# Substitutions in a nanobody modelled against a bacterial 3'-5' exoribonuclease

The target is a 3'-5' exoribonuclease, or possibly one domain of it, from Bacteria candidate phyla.

Target sequence: MTFKPFTDNIIFYDTEFSSLDPYKGEIISIGAVKMNGEEFYCELEFDGEYSDWVKENLLYTLTAPKVSRAEAQELLLEFVGPNKPYMLAYVNQFDTIYTHKLFGGREVDRSPFYWLPLDFASVLVGLGYNPEVFKADDYTKLAKELGVPIKTGHTHNALDDAKFLREIYLALITKR

Starting nanobody, numbered sequentially rather than by an antibody scheme: EVQLVESGGGLVQAGGSLRLSCVASGIIYPLLLQAWYRQPPGNERDWVATIIDSKERYADSVKGRFTVSRDNAKNTLYLQMNSLEPEDTATYYCWDNRKNIWGQGTLVTVSS

Folding the sequences together gives this model.
């Protein structure tokens, strides 16, 4: 299977957020990896309510230093730079909406990312894969086909997930 | 291979000073955010200081006594600790946001 992307101006991106409610949910961690492999991670201060799922499954994994929401904006702007890369994320709608909210939510150009997001689940559909391949049983098969290492015992971490996304993507674009 | 290595810990009398270093290797792209944490014996890891490109932040317990700084040419983070108190006894860890990594720690013991 062959995948020929139209651009290399991509950042692989994953966030964890306080809930799936688009009105209340806010980013609580950011993981990002550039096409060249440069990595970024931060955890954000948040004073609002967490969903029950987040309390049970995410909070204990957030052990890095926290920054303010204003500091996270400054850090992400500096990391991403001025070239308006595409954000590539799995089920991108949440990552895009909550990142947009982080930057004030009023104008698309306040975010450091280009306004058109790339959704990796949709890329997999276009290639004939079931996008549920990131479930434990199914993604093992795709990773094996592509020669991507599967690490056991890792927890929910936005940077680790963004790095894995990049590894899968790179394998797809180099496969003939 | 990416590593953070702390050094400079040791035994010091109350009122003394130590300078901790954290050398990052294998990372050559720009750095915006690093931090120092400490873990007193039998306790959780506590925030000590953060350095962001243009600013420094300190925990109230160390403000005025500790100074965080870095030398970007050497890829090294520093923590200058003055007027040390027995309560500063802990293993000190550095953290680097570029790869979300912690060092292995350096032990500081402050005797009365």
């Amino acid at each position: 299977m062959t995948f020929k992307p139209f651009t290399d101006n991509i950042i692989f991106y994953d966030t964890e957020f306080s809930s799936l409610d688009p009105y209340k949910g806010e980013i609580i961690s950011i993981g990002a990896v550039k096409m060249n492999g440069e990595e970024f991670y931060c955890e954000l201060e948040f004073d609002g309510e967490y969903s029950d799922w987040v309390k049970e499954n995410l909070l204990y994994t957030l052990t890095a230093p926290k920054v303010s929401r204003a500091e996270a904006q400054e850090l992400l702007l500096e990391f991403v730079g001025p070239n308006k890369p595409y954000m590539l994320a799995y089920v991108n709608q949440f990552d895009t909406i909550y990142t947009h909210k982080l930057f004030g939510g009023r104008e698309v150009d306040r975010s450091p990312f280009y306004w058109l997001p790339l959704d990796f689940a949709s890329v997999l559909v276009g290639l004939g894969y079931n996008p549920e391949v990131f479930k434990a049983d199914d993604y093992t098969k795709l990773a094996k086909e592509l020669g991507v290492p599967i690490k056991t015992g890792h927890t929910h971490n936005a940077l680790d997930d963004a790095k894995f996304l990049r590894e899968i993507y790179l394998a797809l674009i180099t496969k003939r | 291979e990416v590593q953070l290595v702390e050094s400079g810990g040791g035994l010091v009398q109350a009122g003394g000073s130590l300078r901790l270093s954290c050398v990052a290797s294998g990372i050559i792209y720009p750095l915006l955010l690093q931090a120092w944490y400490r873990q007193p014996p039998g306790n959780e890891r506590d925030w000590v200081a953060t350095i962001i490109d243009s600013k420094e932040r300190y925990a109230d317990s160390v403000k005025g006594r500790f100074t965080v700084s870095r030398d970007n040419a050497k890829n090294t983070l520093y923590l200058q600790m003055n007027s040390l108190e027995p309560e500063d006894t802990a293993t000190y860890y550095c953290w680097d946001n570029r790869k979300n990594i912690w060092g292995q720690g350096t032990l500081v013991t402050v005797s009365s």

All structures and binding effects below are computational predictions, and none has been measured.

## Round 1

With L32Y in CDR1 and R57Y in CDR2, the predicted interface becomes much weaker. Originally, binder L32 rests against target E78, and binder R57 forms a salt bridge with target E71. The variant has no reliable placement on the target. Added bulk at 32 or lost charge at 57 could be responsible, and the starting design remains the current lead.

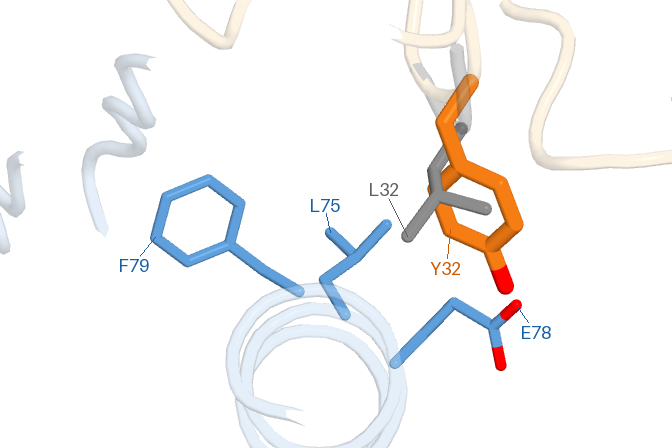
L32Y overlaid on the earlier design's pose near target L75, E78 and F79, with the old side chain gray, the new one orange and target residues blue. Dashes in these pictures mark polar contacts in a single prediction; only those that persist from model to model count as bonds in the text.

## Round 2

The binder bearing D53R, K55R and R57K, all in CDR2, is predicted to engage the target more tightly than the current lead does. Binder D53 has no lasting contact, whereas R53 lies against target E78 and pairs with its charge. Positions 55 and 57 keep their salt bridges to target E74 and E71, respectively. Trading an acid for a base beside this acidic helix plausibly helps, although no substitution is isolated. All three are carried forward.

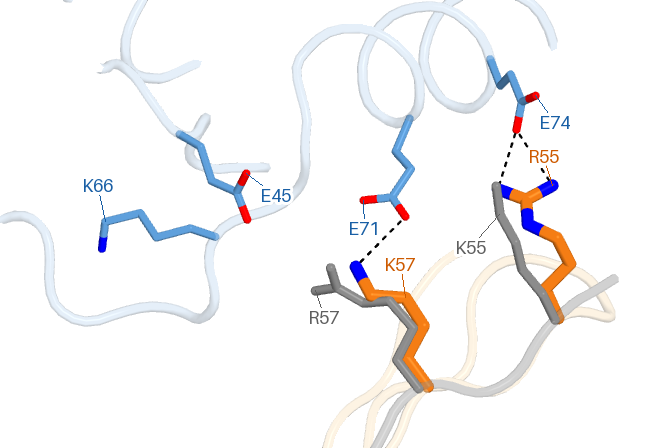
R57K and K55R with target E45, K66, E71 and E74.

## Round 3

N97L, in CDR3, renders the modelled binder far less adherent to the target. Binder N97 hydrogen-bonds to the backbone of target Y41, including a main-chain-to-main-chain bond, while the leucine variant finds no dependable pose. A small polar residue probably suits this strand better than a hydrophobic one. The substitution is dropped.

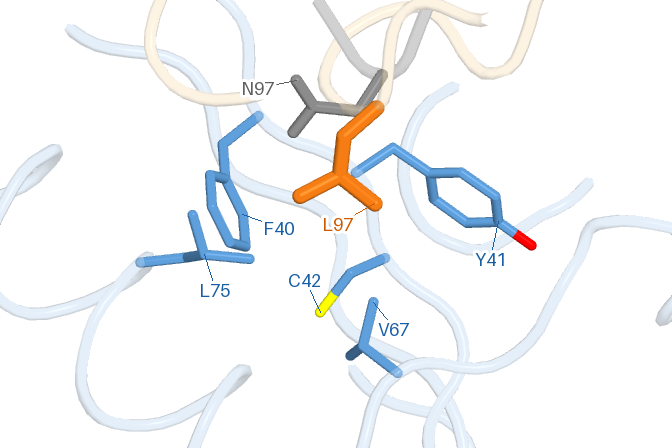
N97L with target F40, Y41, C42, V67 and L75.

## Round 4

As for Y29R in CDR1, the binder is expected to bind much worse. Binder Y29 lies along target E38 and E39 and hydrogen-bonds to the E39 backbone. Arginine still touches E38 and adds a salt bridge there, but loses both interactions with E39. The charge pair seems a poor replacement for that anchorage, and Y29 stays.

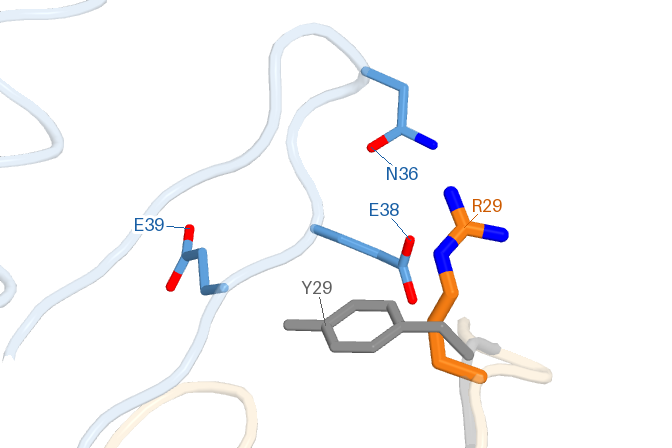
Y29R with target N36, E38 and E39.

## Round 5

For the variant with P30K in CDR1 and K99G in CDR3, predicted affinity rises. Binder P30 makes no persistent contact, but K30 reaches target E78 and forms a salt bridge. Meanwhile, position 99 surrenders its salt bridge to target E39, and the glycine only grazes E39 and L159. The new charge pair may outweigh the old, or altered loop flexibility may contribute. Both substitutions enter the current lead.

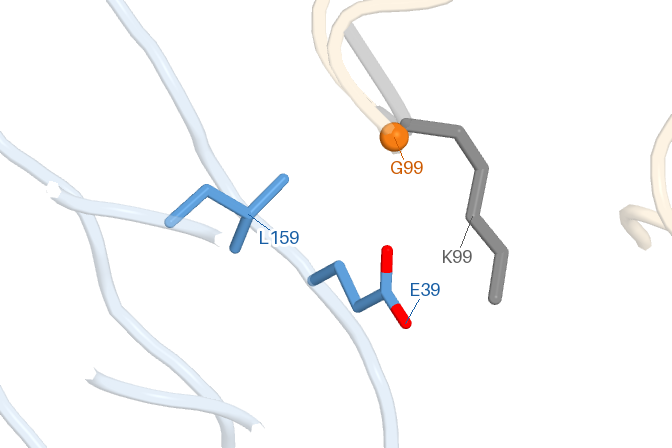
K99G with target E39 and L159.

## Round 6

Under Y29W, K30P and N97D, the computed interface weakens greatly, and no convincing pose emerges. The substitutions disturb three binder contacts at once: Y29 with the target E39 backbone, K30 with target E78, and N97 with the target Y41 backbone. They also make the binder more negative against an acidic surface. Their individual effects cannot be separated, and none is retained.

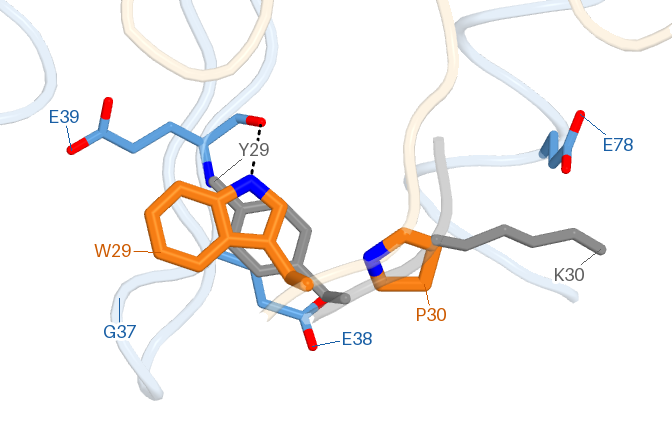
Y29W and K30P with target G37, E38, E39 and E78.

## Round 7

The binder bearing Q34T in CDR1 and R55K is predicted to hold the target less tightly. Neither residue at binder position 34 makes steady contact. In the current lead, R55 bridges both target E71 and E74, whereas K55 here merely brushes E71.

Elsewhere, binder Y29 loses its hold on target E39, and binder L32 leaves target F40. Binder I52 gains target V67, and binder R98 gains target F79 and a salt bridge to E38. This suggests a shifted, less favorable fit, and the pair is discarded.

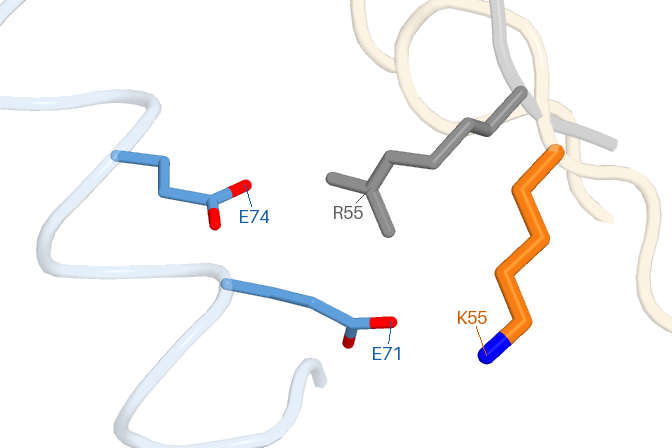
R55K with target E71 and E74.

## Round 8

R55K alone leaves the modelled binder about as adherent as before. Lysine keeps the salt bridge to target E71 but not to E74, and binder W102 loses contact with target P65. Either basic residue therefore seems adequate, which points to Q34T, or the combination, as the cause of the previous decline. The current lead keeps R55.

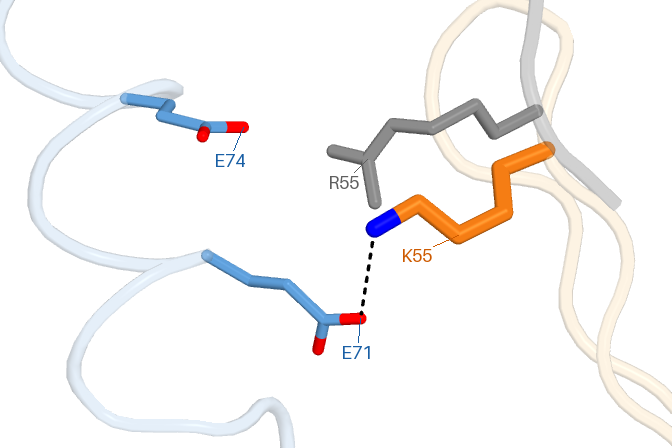
R55K with target E71 and E74.

## Round 9

With L32K, I52L and R55L, the binder ends up with far poorer predicted binding. In the current lead, binder L32 nestles against target F40, E78 and F79, but lysine holds none of them. Binder L52 preserves the isoleucine's contacts with target E71 and L75, while L55 forfeits both salt bridges and scarcely reaches E71.

Binder L31 gains contact with target E78, but the binder's Y29 and K30 lose their bonds to target E39 and E78. The changes at 32 and 55 are the likelier causes, and all three substitutions are dropped.

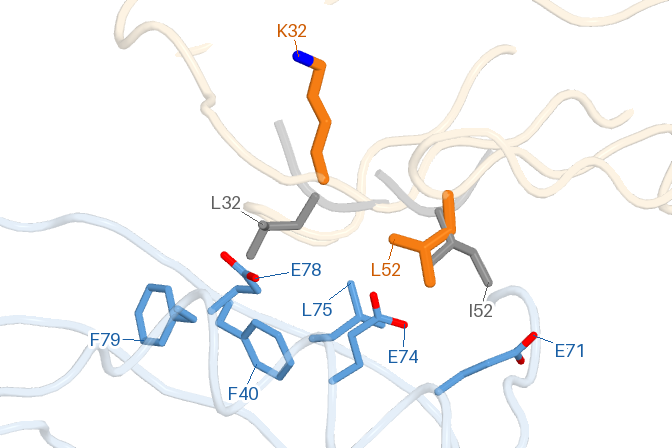
I52L and L32K with target F40, E71, E74, L75, E78 and F79.

## Round 10

For the L32N, A35G and G99N variant, computed affinity falls sharply, with no trustworthy pose. Asparagine puts a polar group where binder L32 meets the target's two phenylalanines, and glycine removes the CDR1 methyl group that touches target P65. Binder G99 has little contact to lose. Reduced hydrophobic packing is a reasonable explanation, and the current lead is unchanged.

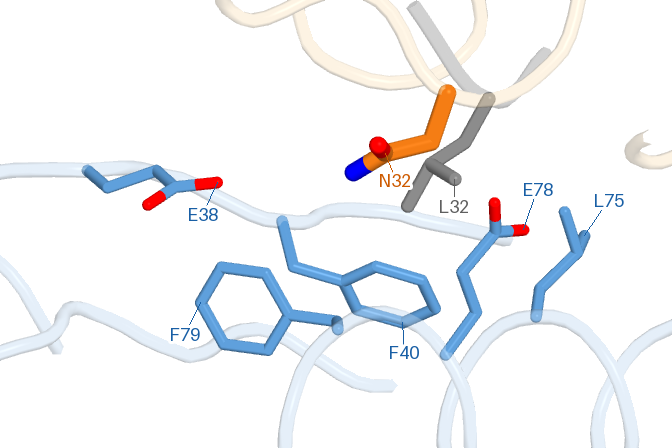
L32N with target E38, F40, L75, E78 and F79.

## Round 11

Under L32E and the CDR3 substitution N100T, the predicted interface becomes much weaker. Binder E32 touches target L75 and E78 but abandons F40 and F79, and its negative charge sits close to that of E78. Binder N100 rests on target Y41, whereas threonine only skims N157, L159 and D160.

Also lost are binder Y29's packing against target E39, the K30 salt bridge, and one hydrogen bond from binder N97 to target Y41. Repulsion and poorer packing may both contribute, and neither substitution is kept.

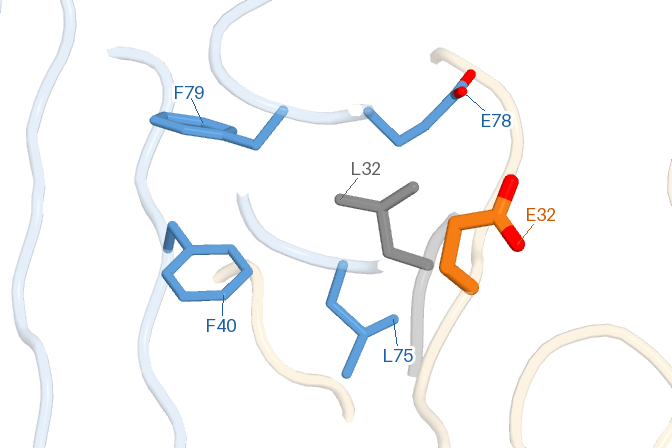
L32E with target F40, L75, E78 and F79.

## Round 12

The binder bearing W95L and R98K, both in CDR3, is expected to engage far less tightly and has no reliable pose. Binder W95 covers target loop residues A64 and P65, while R98 makes only marginal contact with target E39. Since aromatic rings stack well against proline, losing tryptophan is the more likely cause, though it is not tested alone. The current lead stands.

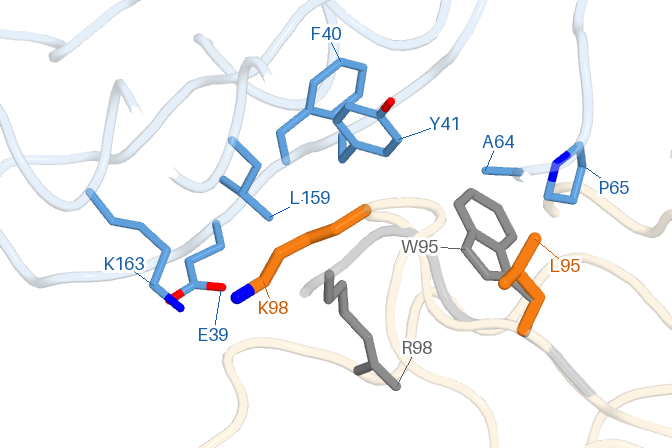
R98K and W95L overlaid on the earlier design's pose, with target E39, Y41, A64 and P65 among the residues drawn.

## Round 13

Y29Q makes the modelled binder neither appreciably more nor less adherent. Glutamine no longer packs against target E39, but keeps the E38 contact and the hydrogen bond to the E39 backbone. Given that arginine lost this bond in round 4, the bond appears to matter more than the aromatic ring. The current lead keeps Y29.

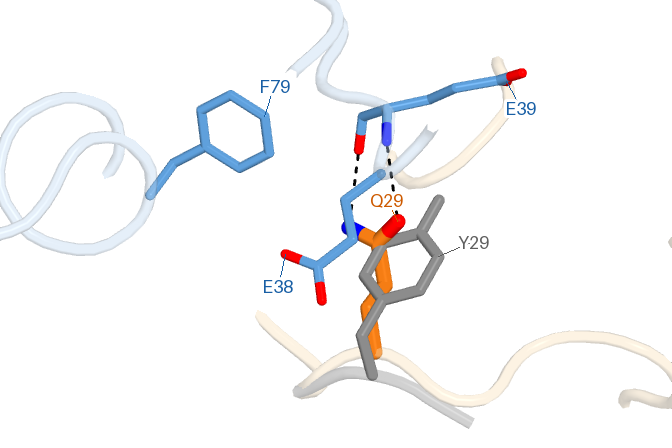
Y29Q with target E38, E39 and F79.

## Round 14

As for L31M in CDR1, the binder is predicted to bind better. Neither leucine nor methionine touches the target consistently, so the contacts do not explain the gain. An indirect effect on the loop is possible, and M31 joins the current lead.

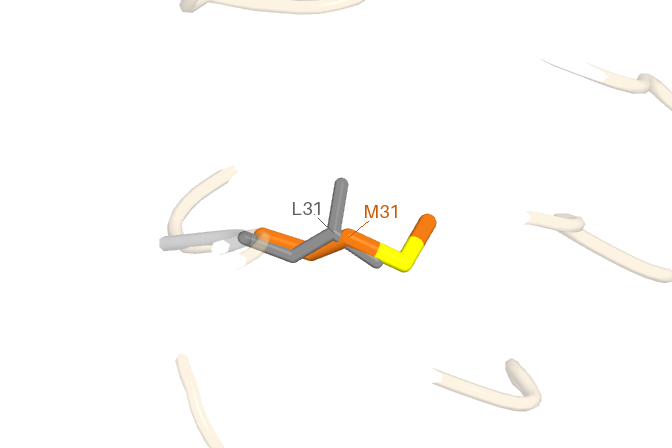
L31M, with no target residue close enough to be drawn.

## Round 15

For the N97W and R98A variant, predicted affinity falls steeply, and no credible pose is found. A bulky ring replaces the binder asparagine that bonds to the target Y41 backbone, while alanine removes a positive charge near target E39. The result echoes N97L, although R98A may contribute. Neither is carried forward.

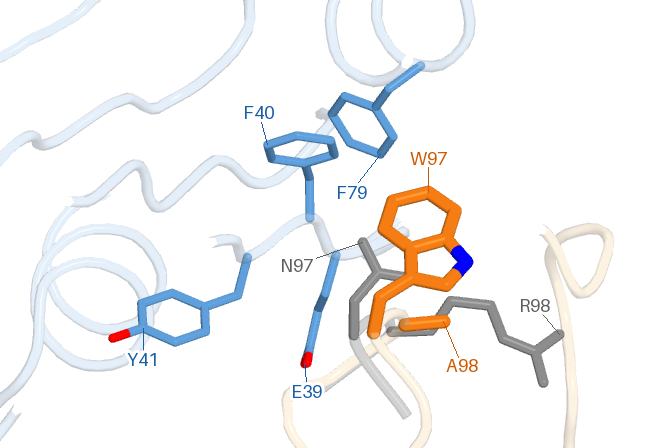
N97W and R98A with target E39, F40, Y41 and F79.

## Final design and target preferences

The best design overall comes from round 14. It carries P30K, L31M, D53R, K55R, R57K and K99G, and is predicted to bind far better than the starting nanobody, with a confidently modelled interface.

Final sequence: EVQLVESGGGLVQAGGSLRLSCVASGIIYKMLLQAWYRQPPGNERDWVATIIRSREKYADSVKGRFTVSRDNAKNTLYLQMNSLEPEDTATYYCWDNRGNIWGQGTLVTVSS

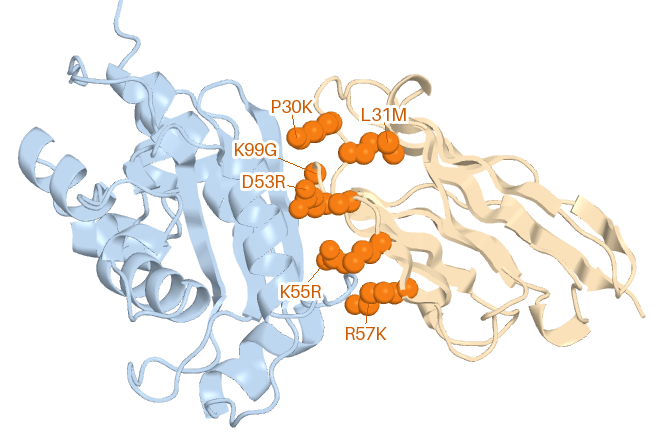
The whole final complex, with the target pale blue, the binder pale orange and side chains that differ from the start as orange spheres.

The predictions favor basic residues at binder positions 30, 53, 55 and 57, facing the target's helical E71, E74 and E78. Either lysine or arginine serves at 55. They also favor keeping the hydrophobic contacts: binder L32 against target F40 and F79, binder L33 and I52 around target L75, and binder W95, A35 and framework Y37 around target P65.

Along the target strand, the models prefer backbone hydrogen bonds, to E39 from tyrosine or glutamine at binder position 29 and to Y41 from binder N97, with N100 resting alongside. Methionine is favored over leucine at binder position 31, for unclear reasons.

They disfavor arginine at 29 and leucine at 97, so positive charge does not help everywhere. Every variant replacing L32, N97 or W95 also fares much worse, although, apart from N97L, each carries other substitutions that may share responsibility.